# Editing a minibinder against a DUF4280 domain-containing protein

The target is a DUF4280 domain-containing protein from Actinomycetes.

Target sequence: MATVLTTGSQLQCAHGGSVTLTGGRSALKVDGKPVIARADVMGATISGCSTPTSSPPAPVTKPCLAVTSLIAGESTNLSAGGMKVLTTDARGLTDGIAPDGPGQWSSKSAGHSKLSAS

Starting binder: SDEDEELENMPPTPEGVEKLMVPIVAVAAKEGINAEAYKVVEMIKKLPGEGYDSKKGKKIMKKLIKKMAKVKGVPPRLKKLFKAFAKLLKKMLS

This is the structural model for those sequences.
């Protein structure tokens, strides 16, 4: 059981970048905010990642600019509009490159404690 | 070594791909790599988003196995990691 994510939830990369959520699944709302699904996070813009841009001849680094995968956190028991709802277990990769590895994103806060799913 | 054995015996799962990708990308970001090797690293990073059971994901895995074997001028650490990653992808395709 994990808390359901909505358009009001905070998603971040490992270096402080924020994921911008532009919409959700209006078939289900928590506190008047739509829940979100895979389609709402894939390709979502990230801003504020602290990883620098570095180019040859230096080793290449790139800040997180977009979500590129969802690896975990789709509910198996809750759907909205035929799409699996995401929970606080949601995580995946970004297009970022850093000395500690590929960019990663995850849930920082659901923004509520009212609805959970598995 | 224990680290080398862990890398060569990574389970053939999406989690195993994610775990092995970490040191691969870290070498690129810490030591620098040539343009050909960088293209291979970028292709590795695309794989999770495409999926492992899709036609497109399987095509990327097959292409990666070939390219990792052919790329030259890579640091010894990255060469070892590419070999381990190719072994992992072969198991996932079988």
């Amino acid at each position: 059981m994990a808390t359901v994510l909505t358009t009001g939830s905070q998603l971040q990369c490992a270096h402080g970048g924020s994921v911008t959520l532009t919409g959700g699944r209006s078939a289900l709302k928590v506190d008047g905010k739509p829940v979100i699904a895979r389609a709402d996070v894939m390709g979502a813009t990230i801003s504020g990642c602290s990883t620098p841009t570095s180019s040859p001849p230096a080793p290449v680094t790139k800040p997180c600019l977009a979500v590129t995968s969802l690896i975990a956190g789709e509910s198996t028991n809750l759907s909205a509009g035929g799409m699996k709802v995401l929970t606080t277990d949601a995580r995946g990769l970004t297009d970022g490159i850093a000395p500690d590895g590929p960019g990663q994103w995850s849930s920082k806060s659901a923004g509520h404690s009212k609805l959970s799913a598995s | 070594s224990d680290e080398d054995e862990e890398l060569e015996n990574m389970p053939p799962t999406p989690e195993g791909v994610e775990k092995l990708m970490v040191p691969i990308v870290a070498v690129a970001a810490k030591e620098g790599i040539n343009a050909e090797a960088y293209k291979v690293v970028e292709m590795i990073k695309k794989l999770p988003g495409e999926g492992y059971d899709s036609k497109k994901g399987k095509k990327i895995m097959k292409k990666l196995i070939k390219k990792m074997a052919k790329v030259k001028g890579v640091p010894p650490r990255l060469k070892k990691l590419f070999k381990a990653f190719a072994k992992l992808l072969k198991k996932m395709l079988s």

All structures and binding outcomes here are computed predictions, and none comes from an experiment.

## A26R, K30R and K45L

What happens when the binder gains two arginines on helix 2 and a leucine on helix 3?

Result: The variant is predicted to bind more tightly and becomes the current lead. Unlike their predecessors, Arg26 and Arg30 hydrogen-bond to the target backbone, at Asp100 and Pro99 respectively. Leu45 gives up lysine's bonds to target Asp95 and Gly96, but stays against Ile97 and removes a positive charge near Lys62. Binder Ala28 gains a backbone bond to target Val60, while binder Glu42 loses its salt bridge. No single edit can take the credit.

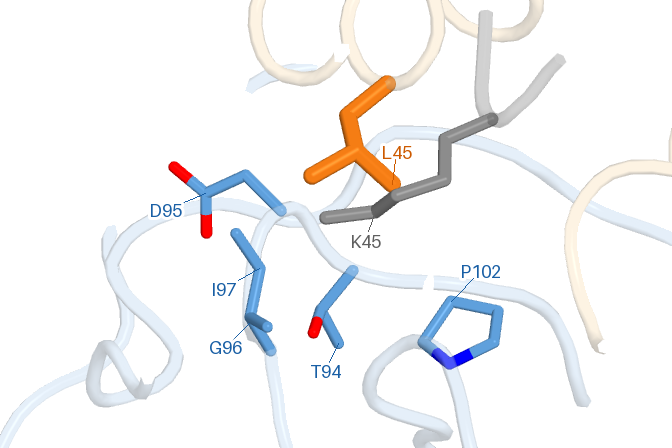
K45L near Asp95, Gly96 and Ile97, with the old side chain gray, the new one orange and target residues blue. In every panel, a dashed line is a polar contact in that particular model; the text follows the consensus of the predictions, so the two can differ.

## R26G, L45T and G49S

How does the binder fare with smaller residues at 26 and 45 and a serine at 49?

Result: Predicted binding is about the same, so the lead stays. Gly26 loses the bond to target Asp100, Thr45 still meets target Ile97, and Ser49 adds contact with target Thr68. Gains and losses may cancel.

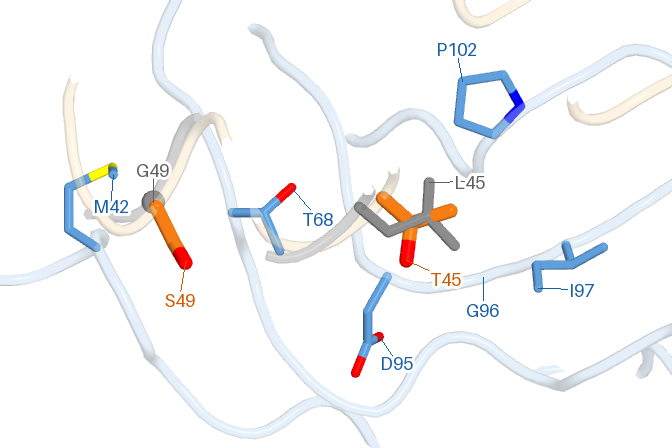
L45T and G49S with target Met42, Thr68 and Ile97.

## E18A, R26L and E31T

What if three charged residues on helix 2 become neutral?

Result: The model sees little difference, and the edits are dropped. Ala18 only grazes target Leu93, where glutamate rested, and Thr31 loses a faint contact with target Pro59. Leu26 trades the bond to target Asp100 for contact with Gly101, suggesting that this bond is dispensable.

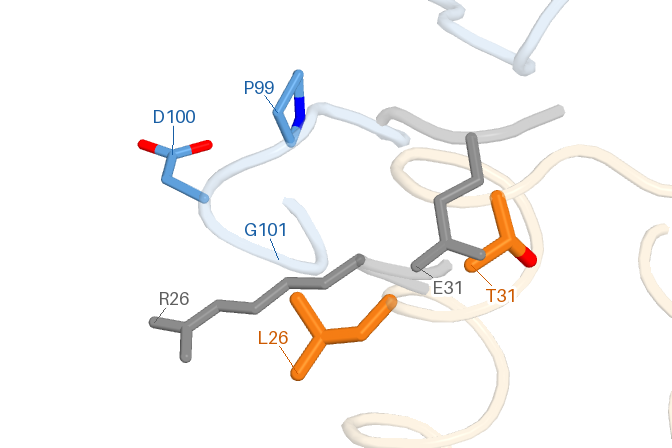
R26L and E31T with target Pro99, Asp100 and Gly101.

## A35L

Does a larger hydrophobic residue at this spot on helix 3 matter?

Result: The predicted effect is neutral, and Ala35 stays. Both side chains merely brush target Pro56, so the added bulk apparently finds little to cover.

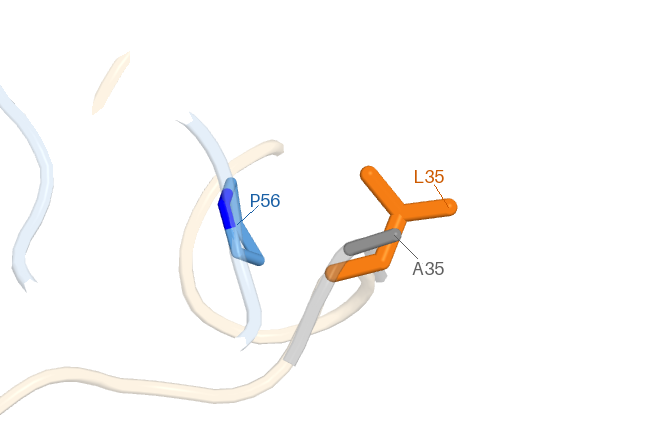
A35L beside target Pro56.

## V22M

What does a longer, more flexible side chain do at 22 on helix 2?

Result: By the model, binding is about as likely as before, so Val22 remains. Methionine rests against target Pro102 as valine does, and gains no new partner.

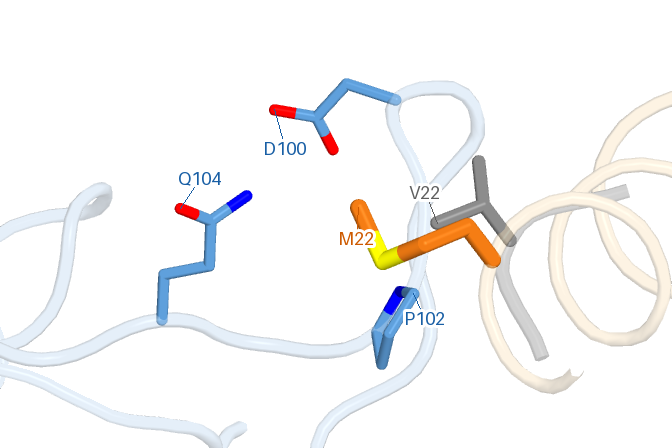
V22M with target Asp100, Pro102 and Gln104.

## G49S

How does serine at 49, on helix 3, perform alone?

Result: The predicted effect is positive, making this the current lead. Ser49 keeps glycine's backbone hydrogen bond to target Thr68 and also nestles against that residue. The extra contact plausibly explains the gain, which the accompanying edits may have masked earlier.

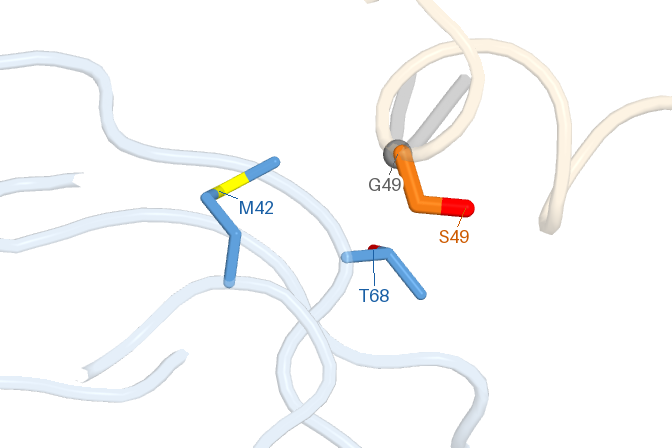
G49S beside target Met42 and Thr68.

## P48A

What follows when the neighboring proline becomes alanine?

Result: The variant is predicted to bind more weakly, and Pro48 is kept. The proline ring lies against target Ser69, whereas alanine only skims Thr68. New contacts elsewhere do not compensate. Proline may supply both contact surface and a useful backbone shape.

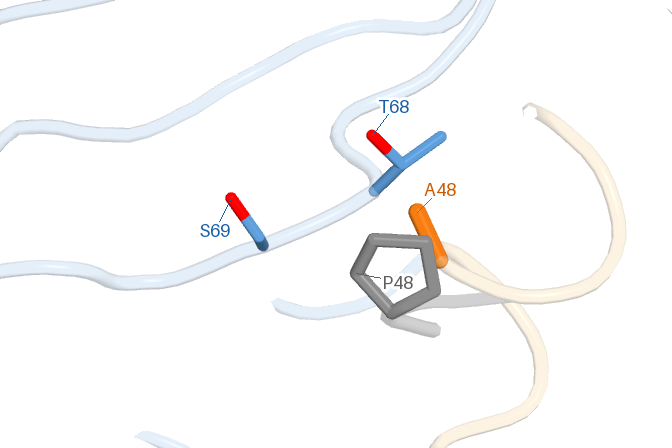
P48A beside target Thr68 and Ser69.

## V25H, E42D and S49H

What comes of two histidines and a shorter acidic side chain?

Result: This variant is far less likely to bind, by the model, and is set aside. In the lead, Val25 sits against target Ile97, Gly101 and Pro102, Glu42 pairs with target Lys62, and Ser49 meets target Thr68. The variant cannot be placed reliably, so its contacts cannot tell us which edit is responsible.

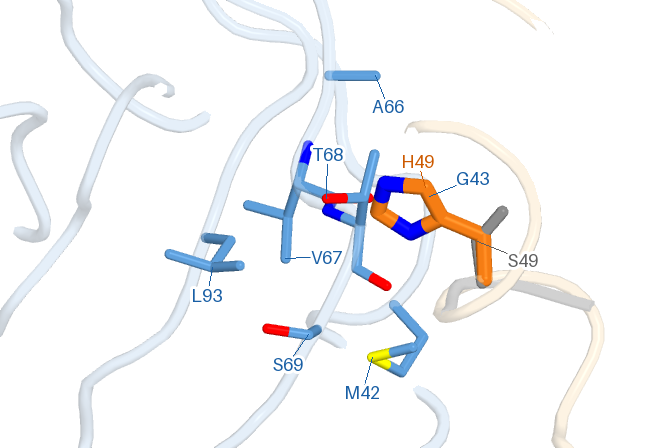
S49H overlaid on the earlier design's pose, near target Met42, Gly43 and Thr68.

## M21Y

How does an aromatic ring fare at 21 on helix 2?

Result: The predicted effect is strongly negative, so the lead is unchanged. Met21 lightly touches target Leu93 and Pro102, while tyrosine settles against Leu93. These contacts do not explain the drop, though the rigid ring or its hydroxyl may be hard to accommodate.

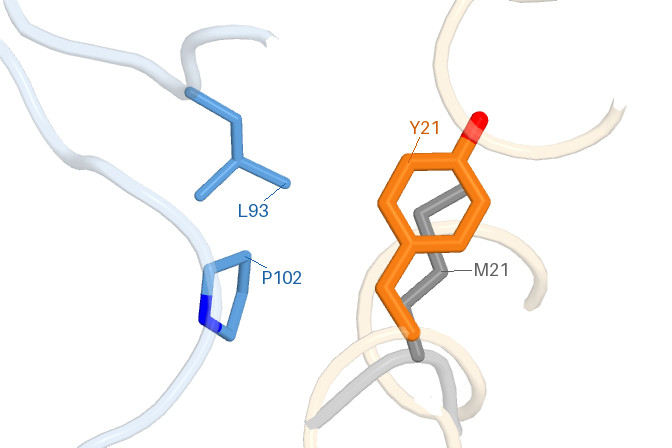
M21Y with target Leu93 and Pro102.

## V25Q

What if the only edit is a polar glutamine at 25 on helix 2?

Result: Predicted binding is much weaker, and Val25 stays. The model finds no dependable arrangement for the complex. Valine's contact with target Ile97, Gly101 and Pro102 probably calls for a compact, nonpolar side chain, which would also fit the histidine variant.

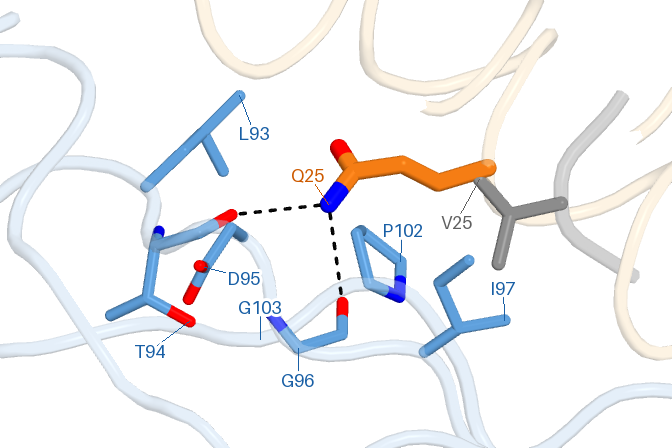
V25Q among target Leu93, Ile97 and Pro102.

## D2S, M21I and S49L

What do branched hydrophobic residues at 21 and 49 do alongside a serine on helix 1?

Result: The variant is more likely to bind, by the model, and becomes the current lead. Ile21 makes firmer contact with target Pro102 than methionine does. Leu49 preserves the contacts with target Thr68 and reaches Met42 and Gly43, while binder Leu45 adds contact with target Asp95. Position 2 has no lasting partner before or after. Broader nonpolar contact is a likely explanation, but no edit is isolated.

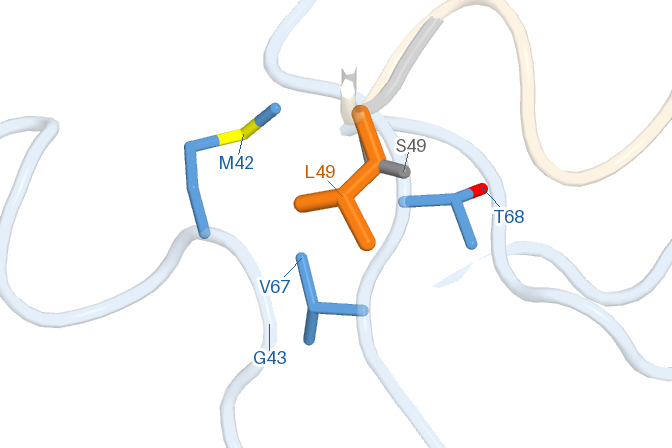
S49L with target Met42, Gly43, Val67 and Thr68.

## L49I

Does it matter where the side chain at 49 branches?

Result: Predicted binding hardly moves, and Leu49 is retained. Isoleucine keeps contact with target Gly43 and Thr68 but loses Met42 and the backbone bond. Elsewhere, binder Glu42 loses its salt bridge and binder Glu18 reaches target Ser69. None of the lost interactions seems essential here.

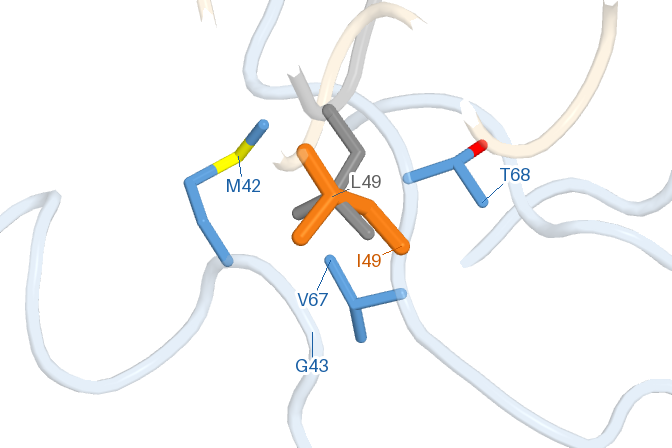
L49I beside target Met42, Gly43 and Thr68.

## A28R, A29I and I33L

What happens when two alanines on helix 2 grow and the following loop takes a leucine?

Result: The model rates binding far less likely, and the edits are discarded. In the lead, binder Ala28 and Ile33 meet target Val60, and binder Ala29 lies against target Ala98 and Pro99. Larger residues could crowd this close approach, but without a trustworthy structure for the variant, that remains a guess.

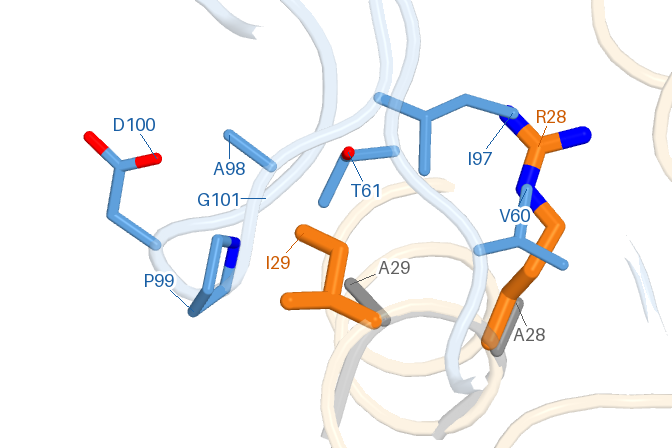
A29I and A28R overlaid on the earlier design's pose, near target Val60, Ala98 and Pro99.

## E18L, A29N and L49N

How does leucine at 18 combine with asparagines at 29 and 49?

Result: The variant is predicted to bind far more weakly, so the lead holds. Position 18 shifts from target Leu93 to Ser69, and Asn49 loses target Gly43. Asn29 gains hydrogen bonds to the target backbone at Val60 and Ala98, yet binder Ala28 loses its own bond to Val60, and binder Ile21 and Arg26 lose packing. The new bonds may come at the expense of the surrounding fit.

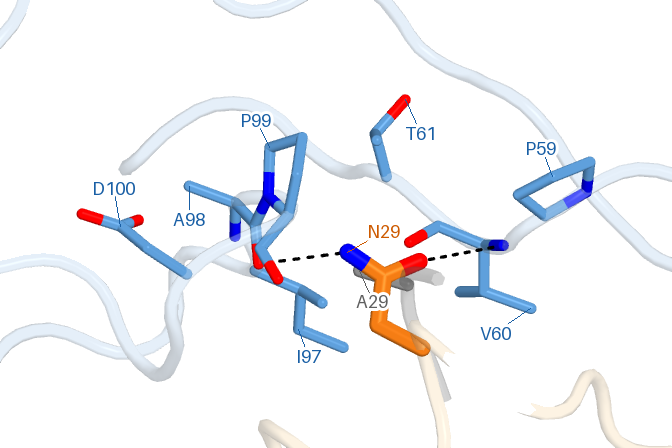
A29N among target Val60, Ala98 and Pro99.

## R26A, R30K and L49G

What if these three positions return to their starting residues?

Result: The predicted effect is large and negative, and the lead stands. The arginines' bonds to target Asp100 and Pro99 disappear, as does binder Ala28's bond to target Val60. Gly49 keeps its backbone bond to target Thr68 but has no side chain to cover Met42, Gly43 and Thr68. The losses may add up.

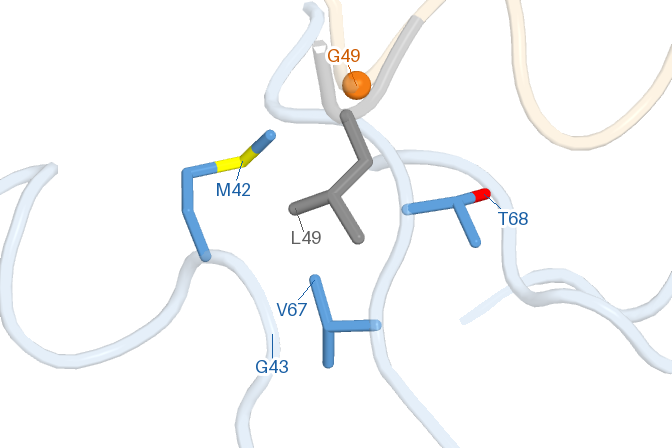
L49G with target Met42, Gly43 and Thr68.

## E18R, Y38R and L49Q

How do arginines at 18 and 38 fare with glutamine at 49?

Result: Binding is much less likely, by the model, and the variant is dropped. In the lead, Glu18 meets target Leu93, Tyr38 meets target Pro56 and Val60, and Leu49 reaches target Met42. These nonpolar partners may suit the replacements poorly, though the variant's placement is too uncertain to say.

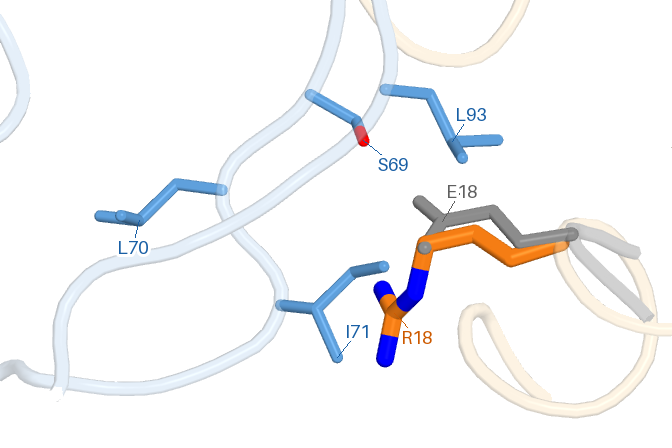
E18R overlaid on the earlier design's pose, near target Ser69, Ile71 and Leu93.

## The design with D2S, M21I, A26R, K30R, K45L and G49L

The best design overall carries these edits and is predicted to bind far more tightly than the starting binder.

Final sequence: SSEDEELENMPPTPEGVEKLIVPIVRVAAREGINAEAYKVVEMILKLPLEGYDSKKGKKIMKKLIKKMAKVKGVPPRLKKLFKAFAKLLKKMLS

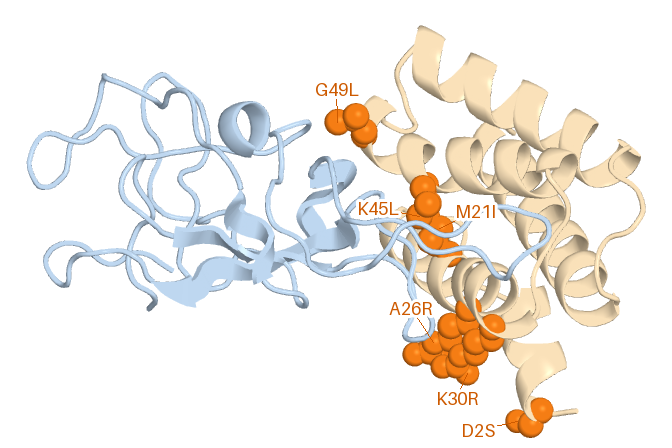
The final complex, with the target pale blue, the binder pale orange and side chains that differ from the start as orange spheres.

What does this target want from a binder? The predictions favor compact, nonpolar residues on helix 2 against the target loop from Ile97 to Pro102. Val25 has the clearest support, with Ile21 and valine or methionine at 22 alongside. Small residues seem preferable at 28 and 29, although that evidence comes from combined edits. Arg26 and Arg30 can bond to the loop's backbone, but Arg26 appears replaceable.

On helix 3, the predictions favor Pro48 beside target Ser69 and a side chain at 49 that rests against target Thr68. Serine improves on glycine there, and leucine or isoleucine suits the best design. Binder Tyr38 and Leu45 cover target Val60 and Ile97 respectively, though neither is tested alone, and binder Glu42's salt bridge to target Lys62 looks optional.

The predictions disfavor tyrosine at 21, larger polar residues at 25 and alanine at 48. They also caution against gaining hydrogen bonds while giving up close packing nearby.